# A nanobody against a DUF7674 protein from Desulfosporosinus acidiphilus

The starting design is a 119-residue nanobody that lies across a mostly helical face of a DUF7674 domain-containing protein from Desulfosporosinus acidiphilus, using all three CDRs and some framework. Structures and binding effects here are computed, not measured, and may be mistaken.

Target: MNSFVVNLLKSHGNEELKNRIFSFYEGMATSDDDDIRNVLQVTLLEYLGDDKEILNTAYRYMGIYTKRQSDEIERFLGRK

Starting nanobody: QVQLVESGGGLVQAGGTLKLSCAASGSTKGIIAMAWYRQAPGKQRELVASIFIPGRIKYADSVKGRFTISKDNAENTLYLRMNSLKPEDTAVYYCKALKRIRHPLEFYWGQGTQVTVSS

Folding the sequences together gives this model.
């Protein structure tokens, strides 16, 4: 999953698929289920921050709650 | 609210070993990551190692192969075993915790423990 999203973000085009994926992330980010938010934060967003350019690209597609949670992960790790 | 208490610092000769501990207490349910930071005199605080729960362990390049981060799940205690210590490792070492992000900025810091490496 994580490498697929990174490779997709590197590619030109596929804007509809990119938007669908990050809309799904936003649904996870706003979920009241602790386990769903944990998967987003610990697995998906933590991995996405490995490459600053990829994260900057992803930022263009993120909803506001996904952005906030990504920012907190990056601040925790000292990368922001 | 989470309390973090570091211990295990001290004075050690270059090439020596220390093991730092960070005991977490209070409302520890929901901690999803912990980390060690350090701050040398006149420098900004820098990440040394991090562990996500479950997930990945990461190290600063300057400590890879010499330092090992681990966590005791039963005791909510984070460890940093530091081998082959160098004078440039001299710093105050801080424990940091990230509690599940529902309200932004739930970071917790310990008070720090001094590590001094003499040549």
């Amino acid at each position: 999953m994580n490498s697929f999203v990174v490779n997709l973000l590197k590619s030109h085009g596929n804007e509809e698929l990119k938007n669908r994926i990050f809309s799904f992330y936003e649904g996870m980010a706003t979920s009241d289920d602790d386990d769903i938010r944990n998967v987003l934060q610990v697995t998906l967003l933590e991995y996405l921050g490995d490459d600053k350019e990829i994260l900057n690209t992803a930022y263009r597609y993120m909803g506001i709650y996904t952005k906030r949670q990504s920012d907190e992960i990056e601040r925790f790790l000292g990368r922001k | 609210q989470v309390q973090l208490v570091e211990s295990g610092g001290g004075l050690v000769q270059a090439g020596g070993t220390l093991k730092l501990s960070c005991a977490a207490s209070g409302s520890t349910k929901g901690i999803i990551a912990m980390a060690w930071y350090r701050q040398a005199p006149g420098k900004q605080r820098e990440l040394v190692a991090s562990i996500f729960i479950p997930g990945r362990i990461k190290y600063a390049d300057s400590v890879k192969g010499r330092f090992t981060i681990s966590k005791d799940n039963a005791e909510n205690t984070l460890y940093l075993r530091m081998n082959s210590l160098k004078p440039e490792d001299t710093a105050v070492y801080y424990c940091k915790a990230l509690k599940r992000i529902r309200h932004p900025l739930e970071f917790y810091w310990g008070q720090g423990t001094q590590v001094t490496v003499s040549s």

Numbering runs sequentially along each chain, without an antibody scheme. The nanobody's A33, A35, K96 and L98 gather around target F76, while its framework Y37 hydrogen-bonds to the backbone of target F76 and G78. In CDR2, F52 covers a largely hydrophobic patch, and R56 and K58 meet acidic side chains. CDR3 reaches toward the target's D32, D34 and R37.

Each variant is built on the best design so far and compared with it.

## CDR1, CDR2 and the surface around target V42

I32P replaces a CDR1 isoleucine that rests against target V42. The change is predicted to destabilize the complex severely, and no reliable binding pose emerges. Proline restricts the backbone and removes its amide hydrogen, so the loop's shape may suffer along with the hydrophobic contact.

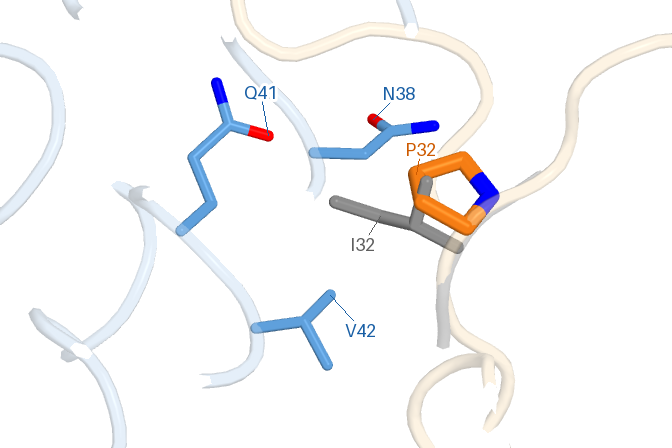
I32P beside target N38, Q41 and V42, with the old side chain in gray, the new one in orange and target residues in blue. Only one of the repeated predictions is pictured each time, with dashes for its possible hydrogen bonds; the description keeps to bonds found in a majority of the models.

I32V shortens the same side chain, and comes with R100K in CDR3, where the arginine lies against target D34 and hydrogen-bonds to its backbone, close to the like charge of R37. Together they are predicted to destabilize the complex. The valine still reaches V42, and the lysine touches D34 and N38 without the hydrogen bond. Either the lost bond or the smaller hydrophobic surface could be responsible.

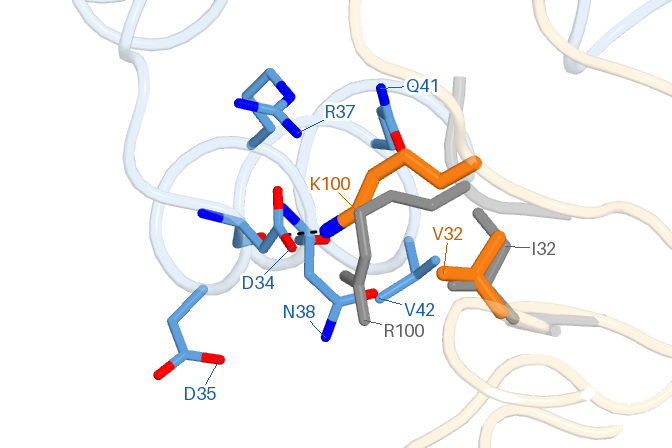
R100K and I32V with target D34, D35, R37, N38, Q41 and V42.

P54L alters a CDR2 proline that only grazes target N38 and V42. The prediction is a less stable complex. Yet the leucine and neighboring I53 both settle against V42, and the nanobody's R100 gains a hydrogen bond to target Q41. These added contacts do not explain the result.

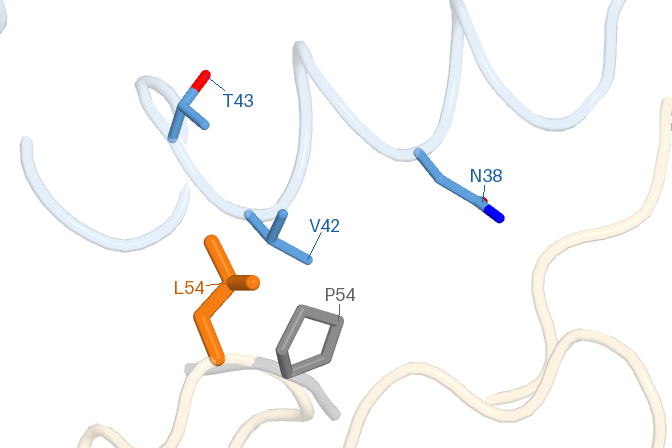
P54L near target N38, V42 and T43.

F52Y adds a hydroxyl to the CDR2 ring that contacts target V42, E46, I73, F76 and L77. This is predicted to destabilize the complex greatly, leaving no dependable pose. The site probably fits phenylalanine closely, with neither room nor a good partner for a buried hydroxyl.

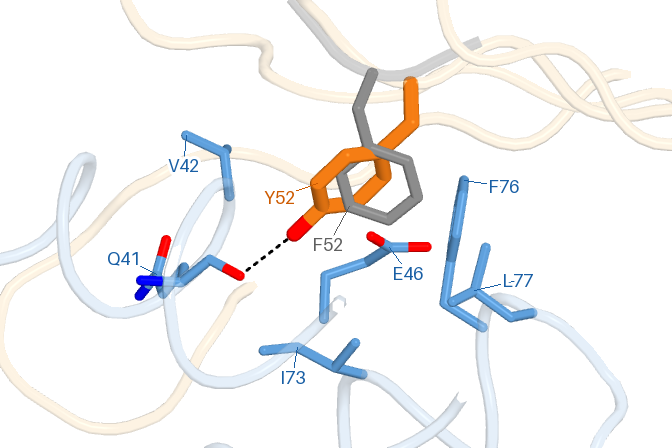
F52Y among target Q41, V42, E46, I73, F76 and L77.

R56V removes a CDR2 arginine that forms salt bridges with target E46 and D50 and leans on Y47. Predicted stability falls, and the nanobody cannot be placed with confidence. Valine is short and uncharged, so the likely cost is the pairing with that acidic patch.

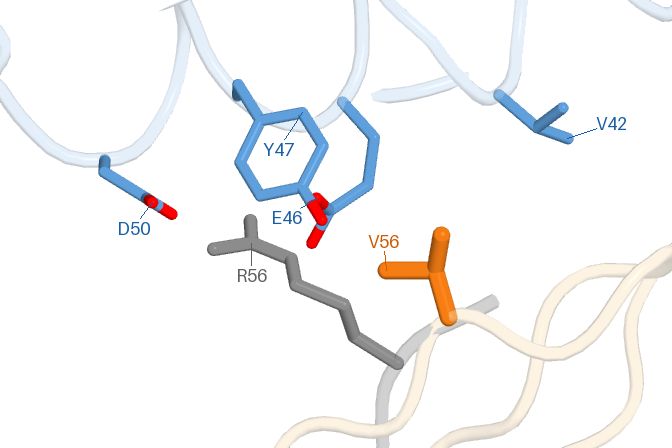
R56V facing target V42, E46, Y47 and D50.

## CDR3 and the rim of target F76

A33K in CDR1 and L98Y in CDR3 enlarge two residues that both touch target F76. The pair is predicted to be strongly destabilizing, and no convincing pose is found. Crowding around F76 is plausible, as is the cost of burying a lysine, but the two changes cannot be judged separately.

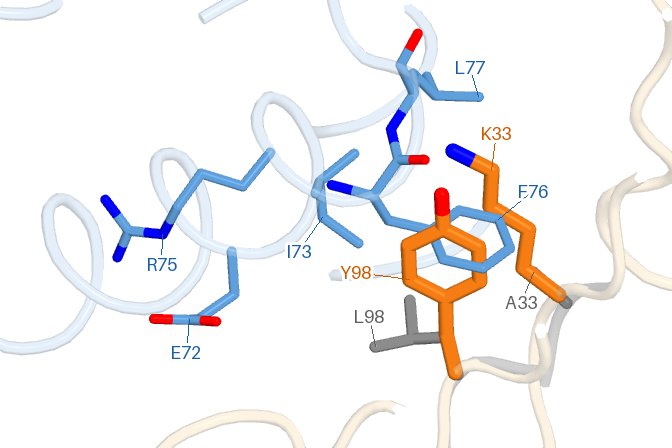
L98Y and A33K, with the variant laid onto the earlier design's pose, near target E72, I73, R75, F76 and L77.

R100Q puts a neutral amide in place of the arginine that bonds to the backbone of target D34 and sits near R37. It is predicted to stabilize the complex, and this variant becomes the best design so far. Glutamine keeps the backbone bond, adds a hydrogen bond to R37 and lies against R37 and Q41. It probably helps by removing a repulsion while preserving the bond to D34; the earlier lysine did neither.

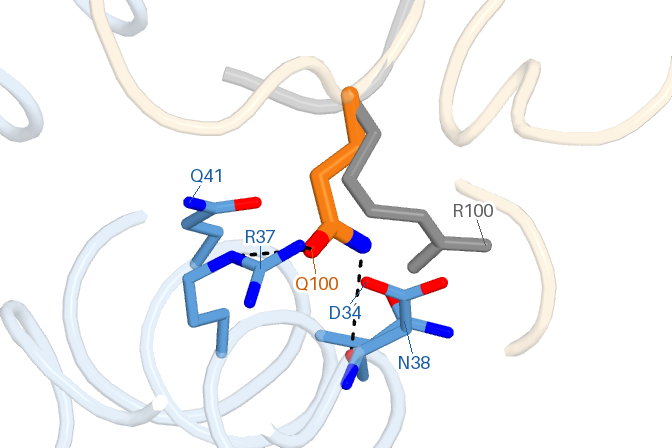
R100Q with target D34, R37, N38 and Q41.

A35V enlarges a CDR1 alanine touching target F76, while P104D replaces a CDR3 proline with no consistent target contact. The combination is predicted to destabilize the complex. The valine still meets F76, the aspartate forms a salt bridge with target R68, and CDR3 picks up contacts with target T30, R37 and Q41. However, the nanobody's K96 loses a hydrogen bond to the F76 backbone. Extra bulk may disturb the seating of F76, though the aspartate could also be at fault.

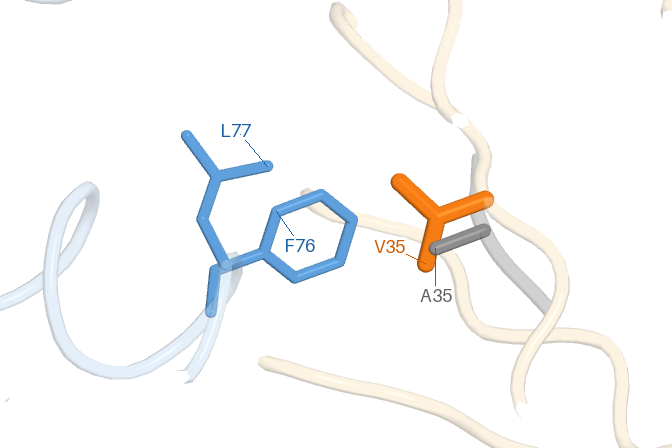
A35V beside target F76 and L77.

F52Y returns at the hydrophobic patch, now with R102G, which removes a CDR3 arginine paired with target D32 but also close to R37. A large predicted destabilization follows, again without a trustworthy pose. F52Y did as much alone, so this says little about the glycine.

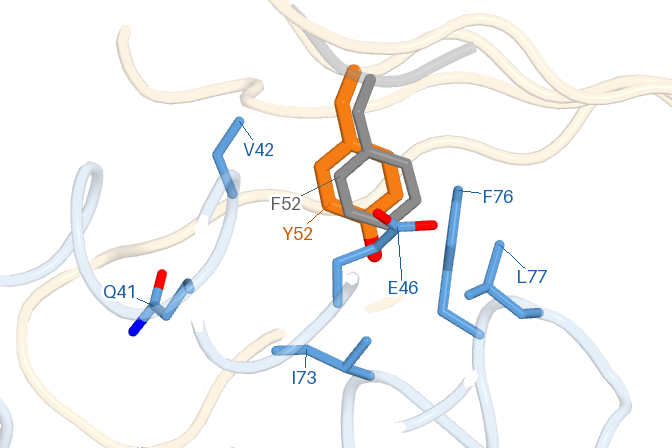
F52Y with target Q41, V42, E46, I73, F76 and L77.

I101V and P104G trim two CDR3 residues, neither of which holds a steady target contact in the best design so far. The variant is predicted to stabilize the complex, and both changes are carried forward. The valine just brushes target R37, and the glycine brushes Q41 and Q69. Nearby, the nanobody's Q100 gains a hydrogen bond to Q41 and its L105 reaches target I73. The benefit may be indirect, with a less constrained loop letting the neighbors settle.

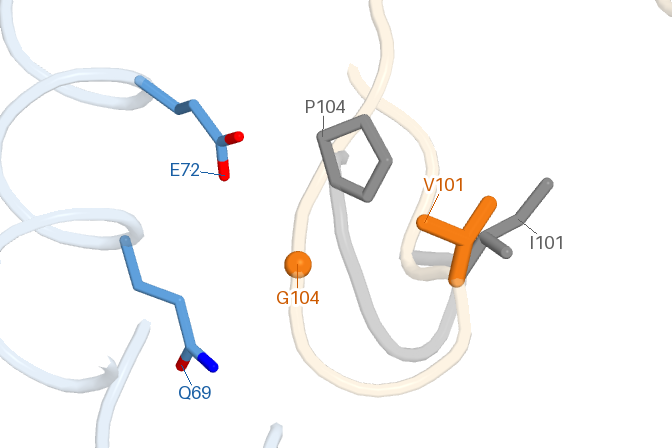
I101V and P104G near target Q69 and E72.

R102G, which gives up the salt bridge to target D32, is next paired with F107N, at a CDR3 ring that only skims target R75 and F76. The complex is predicted to become more stable, making this the best design so far. The backbone of G102 hydrogen-bonds to target R37, and the nanobody's H103 gains a bond to the backbone of target T30. N107 bonds to both the side chain and backbone of target E72 while touching F76. These polar contacts seem to outweigh the lost salt bridge, although neither change can take the credit alone.

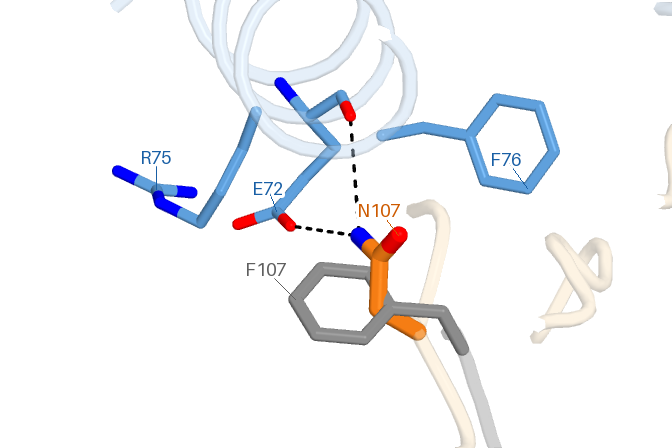
F107N with target E72, R75 and F76.

## CDR2 and the adjoining CDR1 residues

A33G removes the CDR1 methyl group that touches target F76. Predicted stability is essentially unchanged, and the alanine stays. Glycine makes only faint contact with F76, which suggests that the methyl contributes little.

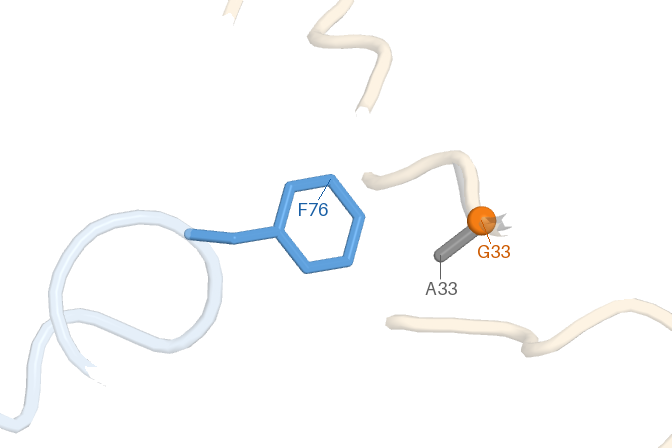
A33G next to target F76.

I53N and P54S make CDR2 more polar. The isoleucine hydrogen-bonds to target N38 through its backbone, and the proline lightly touches N38 and V42. The pair is predicted to leave the complex about as stable as before and is not kept. The asparagine also bonds to N38, the serine rests against V42, and the nanobody's R56 shifts its packing from target Y47 to E46. Similar contacts appear to be traded evenly.

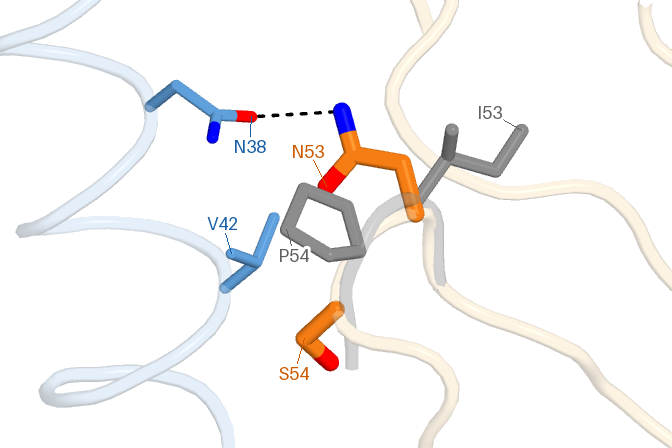
I53N and P54S beside target N38 and V42.

A33P changes the alanine against target F76, and F52V shrinks the ring that now covers target V42, E46, F76 and L77. Together they are predicted to destabilize the complex sharply. The proline touches V42, I73 and F76, and CDR1 gains contacts with target N38, but the valine no longer reaches F76. The nanobody's K58 also loses a salt bridge to E46, and its K96 a bond to the backbone of target R75. The proline may fill the ring's space poorly, or may itself distort CDR1.

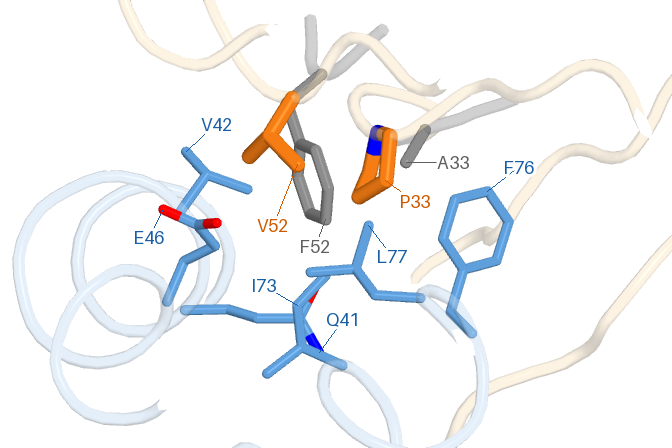
F52V and A33P among target Q41, V42, E46, I73, F76 and L77.

P54G frees the proline position near target N38 and V42, while R56K swaps the arginine that engages target E46, D50 and Y47. This variant is predicted to destabilize the complex. The glycine hardly meets V42, and the lysine keeps the salt bridges but not the Y47 contact. The nanobody's Q100 also exchanges its bond to the target D34 backbone for one to R37. Arginine's flat guanidinium may offer more than charge, or glycine may leave CDR2 too loose.

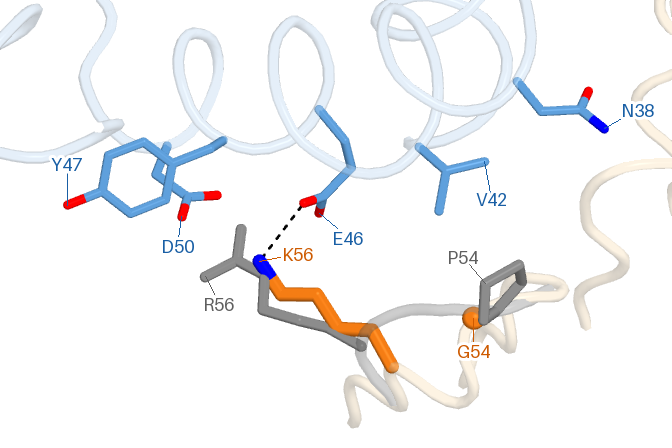
R56K and P54G with target N38, V42, E46, Y47 and D50.

## Around target E72, F76 and their neighbors

A35L enlarges the alanine against target F76, and N107I replaces the asparagine that bonds to target E72 and touches F76. The predicted destabilization is large. The nanobody adopts a different pose, with its L35 against target D35 and its I107 against target D33 and I36. Leucine may not fit beside F76, and isoleucine's side chain cannot hydrogen-bond, so either could undermine the original arrangement.

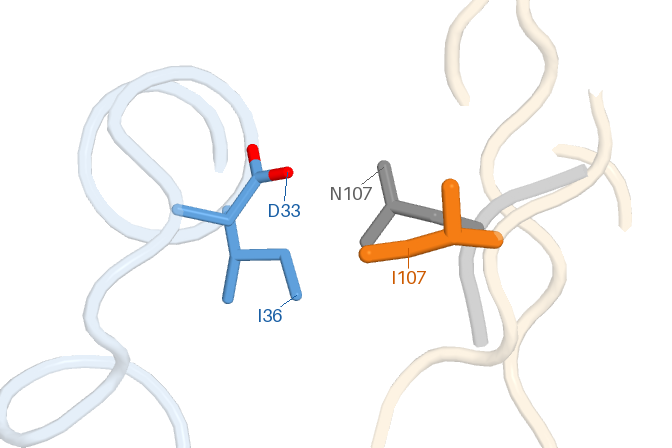
N107I near target D33 and I36, with the old binder laid onto the new pose.

I32Y puts a ring where isoleucine touches target Q41 and V42, and F52I removes the ring from the hydrophobic patch. The complex is predicted to be much less stable. The tyrosine keeps its predecessor's contacts and hydrogen-bonds to Q41, but I52 falls short of target F76 and L77, and the nanobody's R56 loses target Y47 and D50. An underfilled patch would fit the F52V result, although both variants carry a second change.

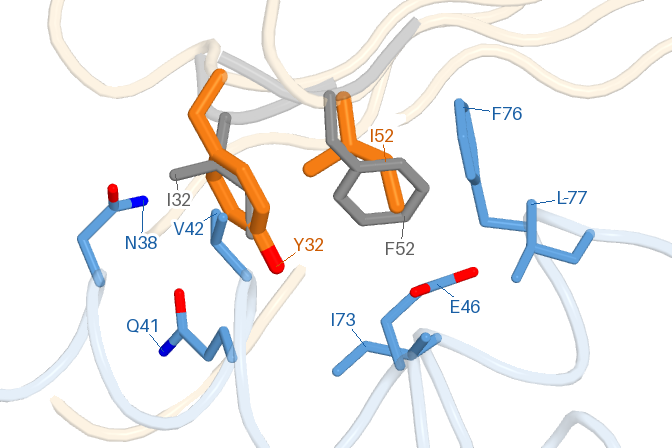
F52I and I32Y with target N38, Q41, V42, E46, I73, F76 and L77.

A35Q brings a longer, polar side chain to target F76. It comes with H103N, at a CDR3 histidine that hydrogen-bonds to target D32 and the backbone of T30 and S31, lies against T30, R37 and Y65, and bonds to Q69 through its own backbone. The pair is predicted to destabilize the complex heavily, and no credible pose results. Glutamine may crowd F76, and asparagine may be too small to sustain the histidine's network.

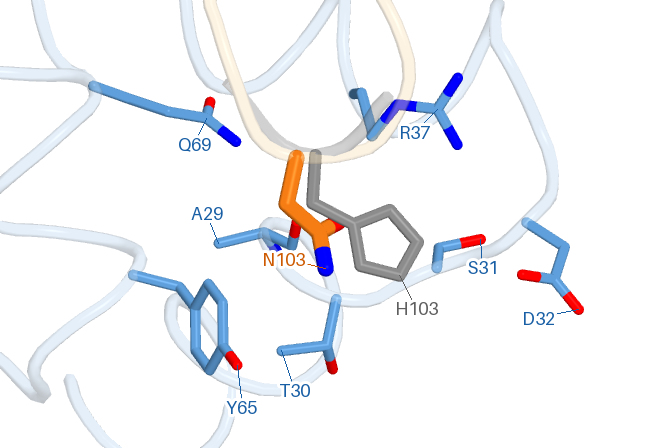
H103N with target A29, T30, S31, D32, R37, Y65 and Q69.

I32V shortens the isoleucine against target Q41 and V42, while L98F enlarges the leucine against target E72, I73 and F76. Predicted stability drops steeply. The valine retains only V42. The phenylalanine keeps the leucine's partners, but the nanobody's K96 loses its bond to the target R75 backbone, and its H103 loses target Y65 and the T30 backbone bond. The larger ring may push CDR3 out of position, though I32V could contribute.

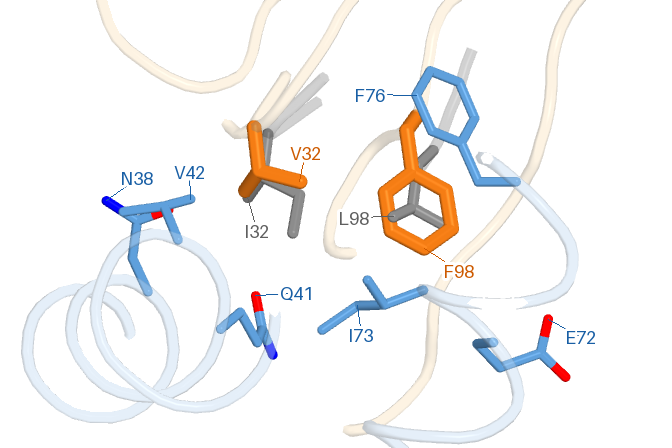
L98F and I32V near target N38, Q41, V42, E72, I73 and F76.

## The resulting complex

The best design overall carries R100Q, I101V, R102G, P104G and F107N, all in CDR3. It is predicted to form a far more stable complex than the starting design, with a confidently modelled interface.

Final nanobody: QVQLVESGGGLVQAGGTLKLSCAASGSTKGIIAMAWYRQAPGKQRELVASIFIPGRIKYADSVKGRFTISKDNAENTLYLRMNSLKPEDTAVYYCKALKQVGHGLENYWGQGTQVTVSS

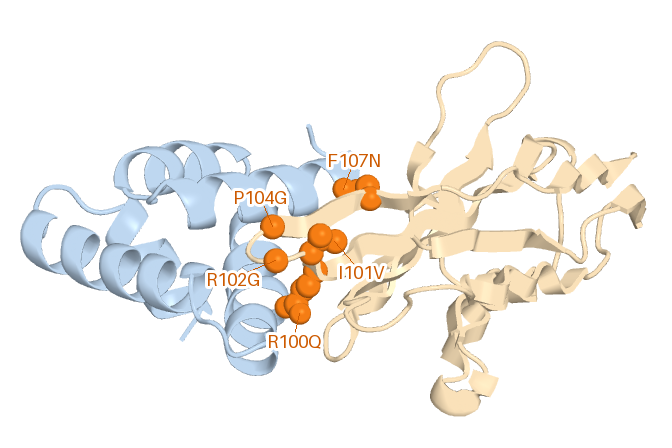
The whole final complex, with the target in pale blue, the nanobody in pale orange and side chains that differ from the start as orange spheres.

## What this target wants

The predictions favor a close hydrophobic fit over target V42, F76 and L77. On the nanobody, that means phenylalanine at 52, isoleucine at 32, leucine at 98 and small residues at 33 and 35, supported by Y37, L47 and K96. The target's acidic E46 and D50 suit long, positive side chains, with arginine favored at nanobody position 56 and K58 alongside.

Near target R37, the predictions favor neutral hydrogen-bonding groups in CDR3: glutamine at 100, the backbone of glycine at 102 and histidine at 103. Valine at 101 with glycine at 104 appears to help the loop settle, and asparagine at 107 suits target E72.

They argue against a hydroxyl or a smaller side chain at nanobody position 52, proline at 32, added bulk around target F76 and positive charge beside target R37. Much of this rests on paired changes; the isolated evidence is clearest for keeping F52 and R56, avoiding I32P and making R100Q.